# Editing a minibinder against a lipocalin-like protein

The target was a lipocalin-like domain-containing protein from Steroidobacteraceae.

Target sequence: MNKTRAWIIAAAAIVLGACSTTPTQPPAPKGADLTGNWVLTTESQMGAQDAQMTVRQTGSALAGTITGQAGSVDYQGTVNGAAVAFDFTISVQGTDLKLDYTGTVEGDTMKGKAVFGQFGEGTFTAKRQ

Starting binder: SIFEEYRKAKNPEERRRVLRRFLRSNRKRMSGRTYRYVKEALDEGADDEVLEEEVIFLDFYLA

The predicted pose of the binder on its target:
Amino acid sequence: MNKTRAWIIAAAAIVLGACSTTPTQPPAPKGADLTGNWVLTTESQMGAQDAQMTVRQTGSALAGTITGQAGSVDYQGTVNGAAVAFDFTISVQGTDLKLDYTGTVEGDTMKGKAVFGQFGEGTFTAKRQ
Amino acid sequence: SIFEEYRKAKNPEERRRVLRRFLRSNRKRMSGRTYRYVKEALDEGADDEVLEEEVIFLDFYLA
């Protein structure tokens, strides 16, 4: 059973091939702000939905995966001071939904606004596990 | 999945019919807010693009 068909579009594996330089940074030392595992709760007019969110922070860059019931998607984001932003796209058979999250981080909580393509907007809270 | 069948329907009318049937058949699996929101979008004649985005959102979280 192969569940990766919808995600292959981002397989510009060229990016990974160029990275045989192994810039695999270890997790930041003690004092890293956001690296870790989080639960992302998105609140919309449809109610609240949870997803698992992994975060790897390198400088001001955030990266990782967001996992819902249908699978996982990669995301990219940034943190500058307390300001955090990240986004990802859910693709199903050539149709995309982009989700945009912006907000603030305080300790083990991020919170802010979320925009769901053209159909709506809401809020989010993420909590470190 | 019913969301996949929504995407395979040939025209907007069939897609909406599939989605209404999905709502009825799965009412027990979703919150009242989710059900009402999607049903109201259908009743108000939301654009195909809006409905597709809602279906993708639901599929990701509720699959």
């Amino acid at each position: 059973m192969n569940k990766t068909r919808a995600w292959i579009i981002a397989a510009a594996a060229i990016v990974l091939g160029a990275c045989s330089t192994t810039p695999t940074q270890p997790p930041a030392p003690k004092g890293a702000d956001l690296t870790g595992n989080w639960v992302l709760t998105t609140e919309s007019q449809m109610g609240a939905q949870d997803a698992q969110m992994t975060v790897r922070q390198t400088g001001s860059a955030l990266a990782g995966t967001i996992t819902g019931q249908a699978g996982s998607v990669d995301y990219q984001g940034t943190v500058n001071g307390a300001a955090v932003a990240f986004d990802f796209t859910i693709s199903v058979q050539g149709t995309d939904l982009k989700l945009d999250y912006t907000g603030t981080v305080e300790g083990d909580t991020m919170k802010g606004k979320a925009v769901f393509g053209q159909f709506g907007e809401g809020t989010f809270t993420a909590k470190r596990q | 999945s019913i969301f996949e069948e929504y995407r395979k329907a040939k025209n907007p009318e069939e897609r909406r019919r599939v989605l209404r049937r999905f709502l009825r058949s799965n009412r027990k699996r979703m919150s009242g807010r989710t059900y009402r929101y999607v049903k109201e979008a259908l009743d108000e004649g939301a654009d195909d693009e809006v409905l597709e985005e809602e279906v993708i959102f639901l599929d990701f979280y509720l699959a």

Every structure, and every gain, loss or tie, was computed rather than measured.

## The target's 66–73 segment

The first variant, F60→I in binder helix 4, was expected to be a far weaker binder than the starting design, which served as the initial reference. F60 had rested against target I66, G68, V73 and I90, its backbone hydrogen-bonded to that of Q69 and A70. With isoleucine, no reliable binding mode emerged. A shorter, branched side chain probably could not replace the flat ring.

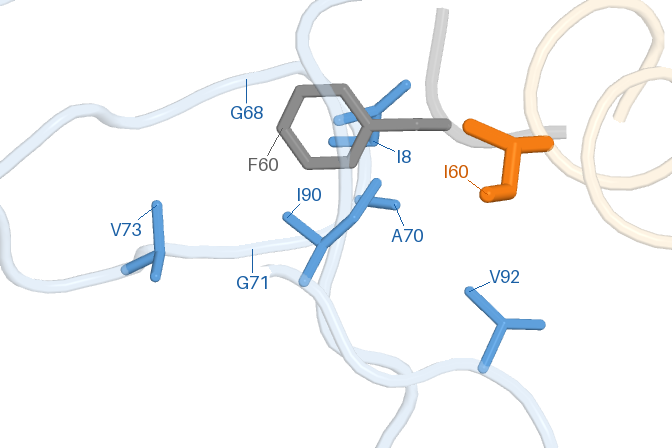
F60→I, with the old side chain in gray, the new in orange, and target residues including G68, V73 and I90 in blue. Throughout, dashed lines are the polar contacts of just the one model drawn; a bond that most other predictions lack is treated as absent in the text.

E54→V + F60→I was also expected to hurt greatly. Binder E54 had lain against target M46 and F119, but the variant could not be placed with confidence. Since F60→I was damaging alone, the valine's effect remained unknown.

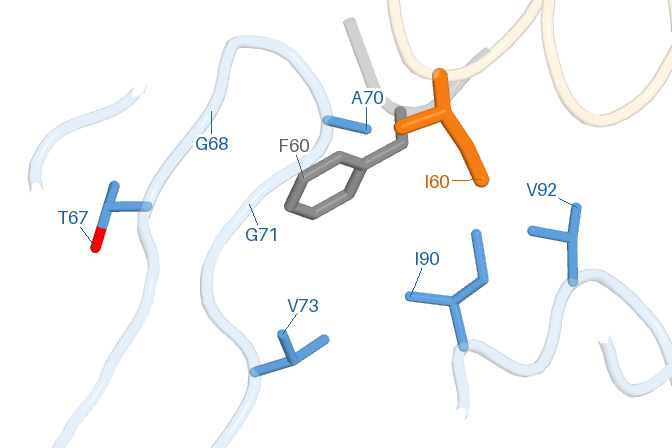
F60→I near target G68, A70, V73 and I90.

## Around target M46 and Q49

Y37→F + F57→Y was expected to give a stronger binder, and became the reference. In helix 3, F37 kept the contacts with target Q45, M46 and F119 but gave up a hydrogen bond to the F119 backbone. In helix 4, Y57 stayed among target M46, Q49, L97, L99, F116 and F119 while adding hydrogen bonds to S44 and Q49. Pairing a hydroxyl with the polar edge of this greasy site plausibly explained the gain, though neither edit was tried alone.

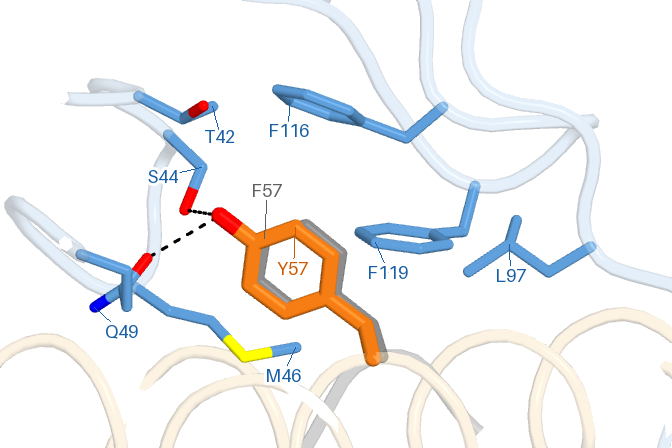
F57→Y among target S44, M46, Q49, L97 and F116.

## The end of binder helix 4

On the new reference, F60→I was again expected to bind far more weakly. The ring's contacts around target V73 and I90 gave way to an uncertain pose, so the two retained edits evidently could not compensate.

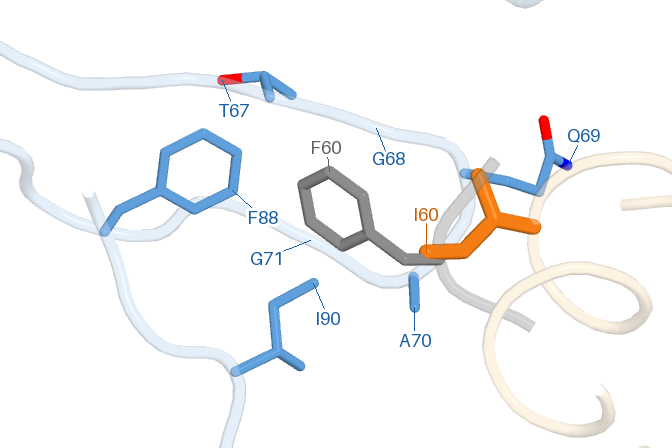
F60→I overlaid on the earlier pose, near target G68, F88 and I90.

Y61→Q was expected to hurt severely. The binder's tyrosine had touched target Q49 and A51 and hydrogen-bonded to Y101; glutamine yielded no dependable complex. Glutamine can also form hydrogen bonds, which suggested that the ring's bulk and reach mattered.

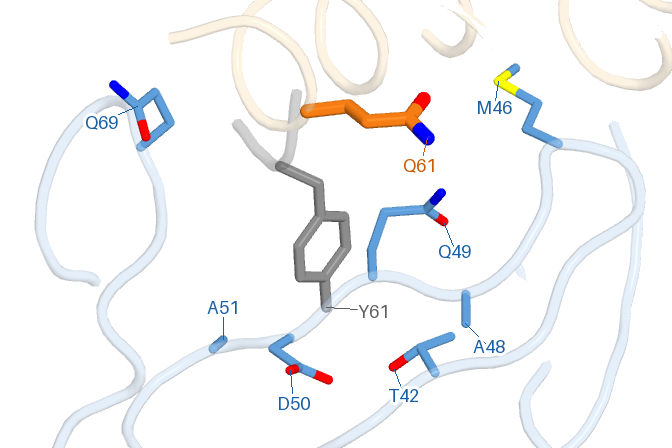
Y61→Q overlaid on the earlier pose, near target Q49 and A51.

## The target's loops and their flanks

With R7→L + R33→M, a much weaker binder was expected. R7, in helix 1, had touched target Q93. R33, in helix 3, had formed a salt bridge with target E43, bonded to the S44 backbone and leaned on G47. Methionine cannot reproduce those polar side-chain interactions, but with two edits and no trustworthy pose, the cause stayed open.

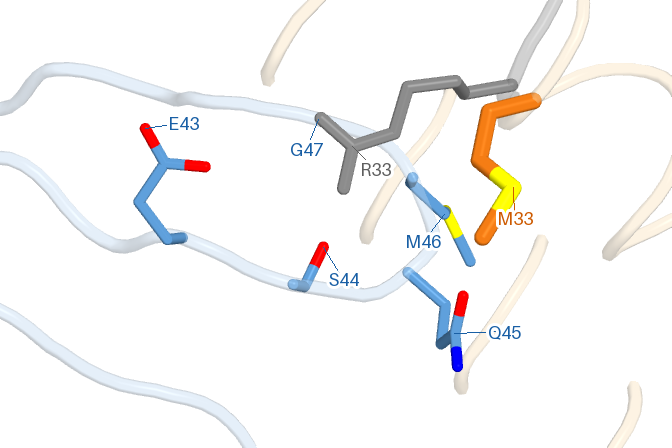
R33→M overlaid on the earlier pose, beside target E43, S44 and G47.

E40→A + E54→R was expected to hurt badly. Binder position 40 had no lasting target contact before or after. R54 still met target F119 but lost M46. Binder V38 also lost M46, V50 lost F119, and R33 lost its bond to S44 while gaining contact with Q45. The charge reversal at 54 seemed the likelier cause, perhaps by unsettling how helices 3 and 4 sat around M46.

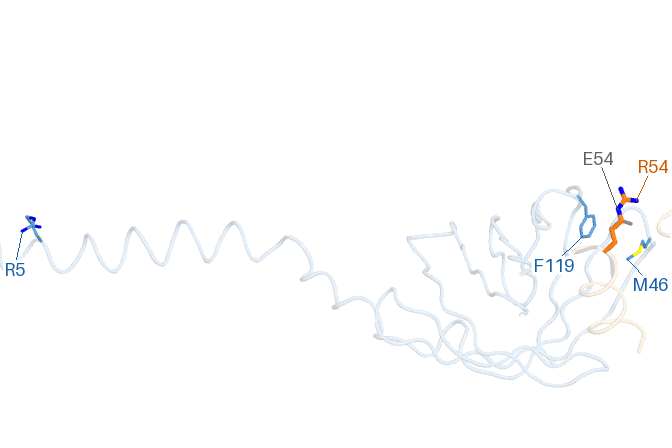
E54→R beside target M46 and F119.

The variant F37→A + E52→N was expected to be a weaker binder. A37 still touched target Q45 and M46 but fell short of F119, and N52 stayed against target T95 without the former hydrogen bond. Binder I56 also lost target V92, and Y57 its bond to Q49. Either the missing ring or the shorter, uncharged residue at 52 could have been responsible.

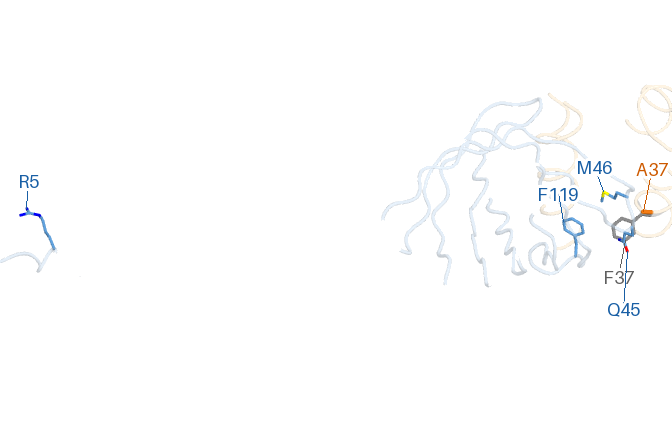
F37→A beside target Q45, M46 and F119.

R33→Y + F60→Y was expected to weaken binding greatly. The salt bridge to target E43 was no longer possible, and a hydroxyl was added to the ring that had faced target I66, V73 and I90. Either might have been costly, but the modelled complex was too uncertain to tell.

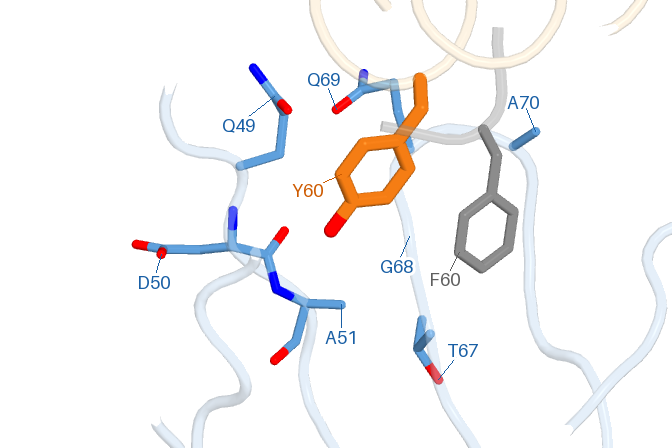
F60→Y overlaid on the earlier pose, near target Q49, G68 and Q69.

R7→L + E49→G was expected to help, and both edits were carried forward. L7 touched target Q93 as arginine had. Binder E49, in helix 4, had only grazed target Q118, and glycine made no persistent contact. Elsewhere, binder T34 gained a backbone-to-backbone hydrogen bond with target M46, while I56 lost V92. These small shifts did not clearly explain the gain, but the result cast suspicion on R33→M in the earlier pairing with R7→L.

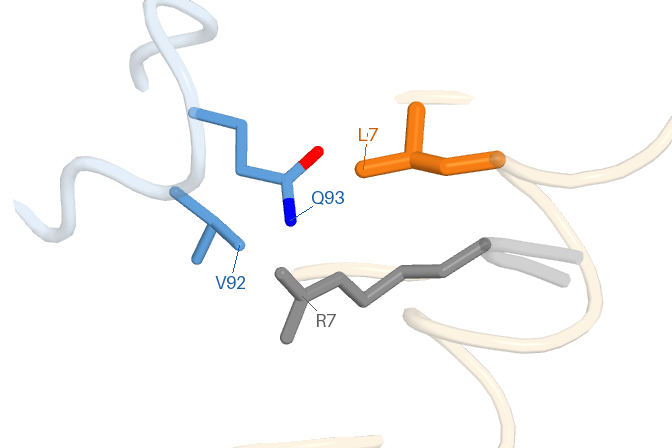
R7→L beside target V92 and Q93.

R33→Q was expected to make little difference, and the reference kept arginine. Glutamine traded the salt bridge with target E43 for a hydrogen bond to the Q45 backbone, lying along Q45, M46 and G47. Binder Y57 gained packing against target S44, while T34 lost its new backbone bond. The charge therefore seemed dispensable when another polar side chain engaged this loop.

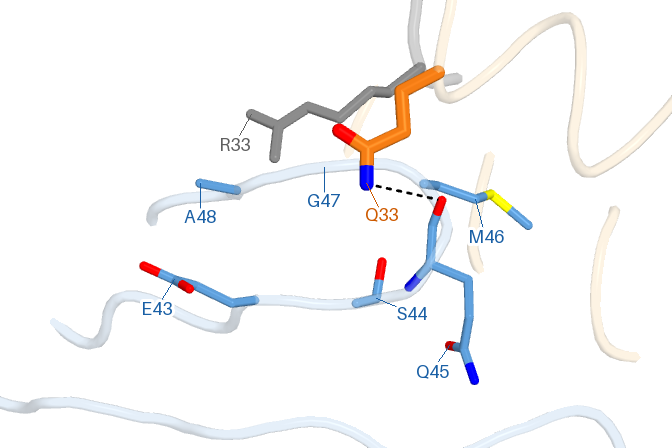
R33→Q beside target E43, Q45, M46 and G47.

F3→L, in helix 1, was expected to make a stronger binder and entered the reference. Leucine touched target V92 just as phenylalanine had. New packing appeared between binder L7 and target V92, Y57 and S44, and L62 and M46, although T34 lost its backbone-to-backbone bond with M46. The smaller side chain may have let the binder settle more closely.

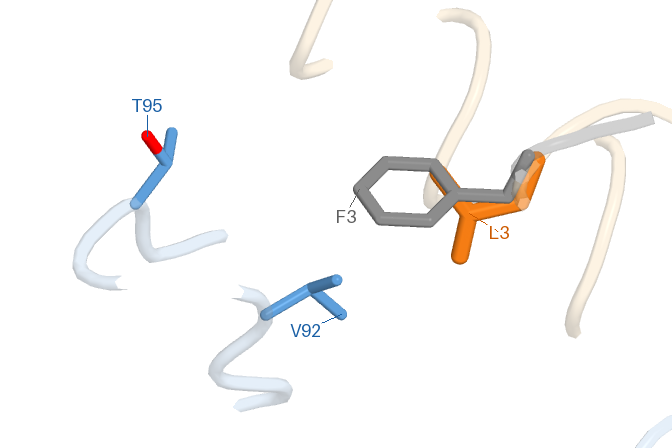
F3→L beside target V92 and T95.

## Along the face of binder helix 4

For E53→D + F60→H, far weaker binding was expected. Binder E53 had hydrogen-bonded to the backbone of target Q118 and F119, while F60 in this reference touched target F88 as well as its earlier partners. The variant, with a shorter acid and a more polar ring, had no convincing pose, and the two effects could not be separated.

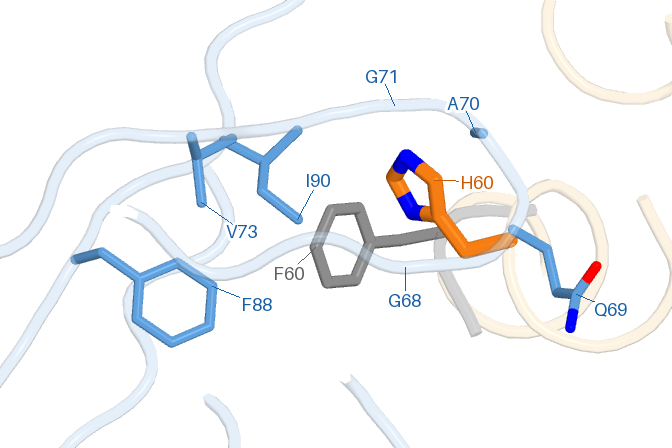
F60→H overlaid on the earlier pose, near target V73, F88 and I90.

E53→D + I56→V was expected to hurt. D53 kept target L97 and the bond to Q118 but lost G117 and F119, consistent with its shorter reach. V56 still met target I90 and L97, while binder Y57 lost L99. The contacts pointed toward position 53, though the smaller valine could have contributed.

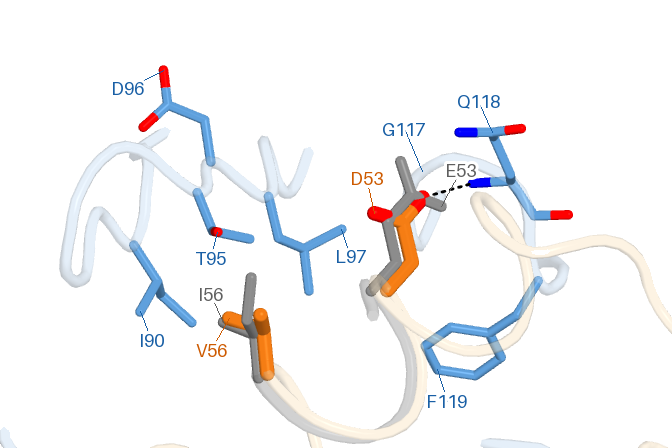
E53→D + I56→V among target I90, L97, Q118 and F119.

E53→Q + I56→L was likewise expected to be a weaker binder. Q53 bonded to the backbone of target D96 and Q118, no longer to F119. L56 kept target I90 and L97 and added V92, T95 and D96, so wider contact did not ensure improvement. Glutamate's length and charge together may best suit the Q118–F119 backbone, but this variant did not isolate it.

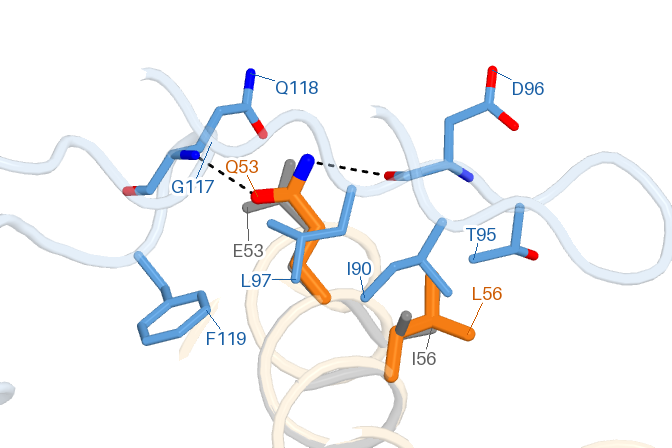
E53→Q + I56→L among target I90, D96, L97 and F119.

Alone, F60→H was expected to hurt greatly. No reliable arrangement replaced phenylalanine's fit against target I66, V73, F88 and I90. A flat ring was apparently not enough, probably because histidine is too small and polar for this patch.

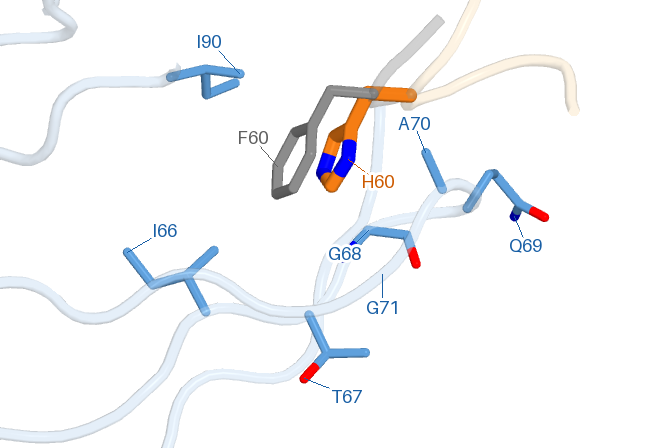
F60→H overlaid on the earlier pose, near target I66, G68 and I90.

E53→D + F60→M was expected to yield a much weaker binder. Its placement was uncertain, leaving the former contacts with target F119 and the I90 patch unconfirmed. E53→D had fared less badly alongside I56→V, suggesting that flexible methionine, although hydrophobic, was a poor substitute for the ring.

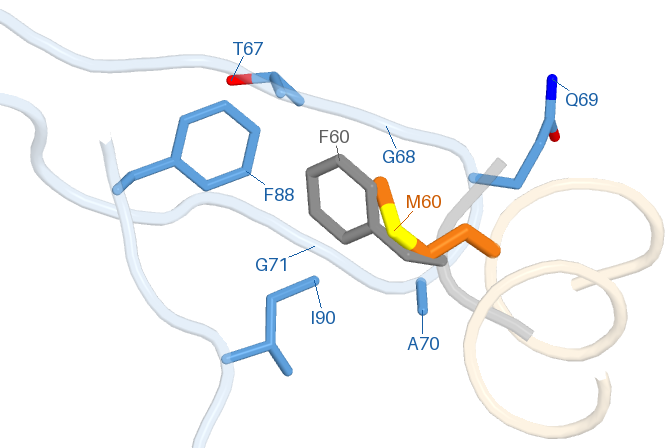
F60→M overlaid on the earlier pose, near target G68, F88 and I90.

E52→A + F60→G was expected to hurt severely. The edits removed both the carboxylate that had bonded to target T95 and the whole side chain facing F88 and I90, and no credible complex emerged. Given the other variants at 60, the lost ring was the likelier cause; glycine may also have loosened the helix.

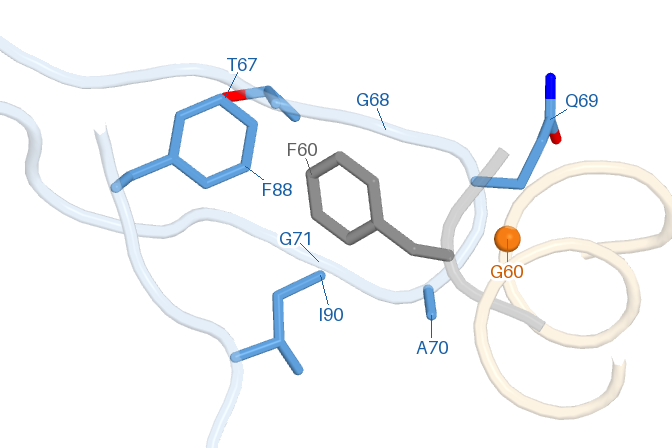
F60→G overlaid on the earlier pose, near target A70, F88 and I90.

## The whole interface

The best design carried F3→L + R7→L + Y37→F + E49→G + F57→Y. It was expected to be a far stronger binder than the start, and its interface was predicted with confidence.

Final binder: SILEEYLKAKNPEERRRVLRRFLRSNRKRMSGRTYRFVKEALDEGADDGVLEEEVIYLDFYLA

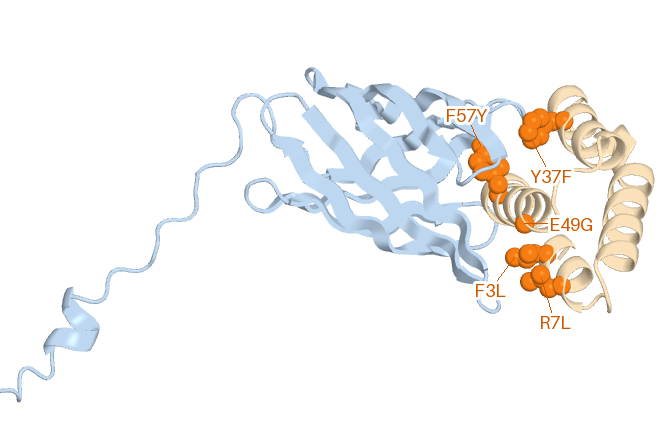
The final complex, with the target in pale blue, the binder in pale orange and side chains that differ from the start as orange spheres.

The predictions favored an interface carried by three aromatic residues on binder helix 4. Phenylalanine at 60 covered the hydrophobic patch of target I66, V73, F88 and I90. Tyrosines at 57 and 61 combined ring packing with hydrogen bonds, the first to target S44 and Q49 and the second to Y101.

Around them, the favored designs kept glutamate at 53 for the target's Q118–F119 backbone, E52 for T95, I56 for I90 and L97, and both E54 and a ring at 37 for M46 and F119, although the evidence for these came from paired edits. Arginine and glutamine served about equally at binder position 33, and leucine was preferred to phenylalanine at 3, beside target V92.

The predictions argued most clearly against replacing binder F60 or swapping Y61 for glutamine. More tentatively, they disfavored shortening or neutralizing E53, placing arginine at 54, trimming 37 to alanine, and putting methionine at 33.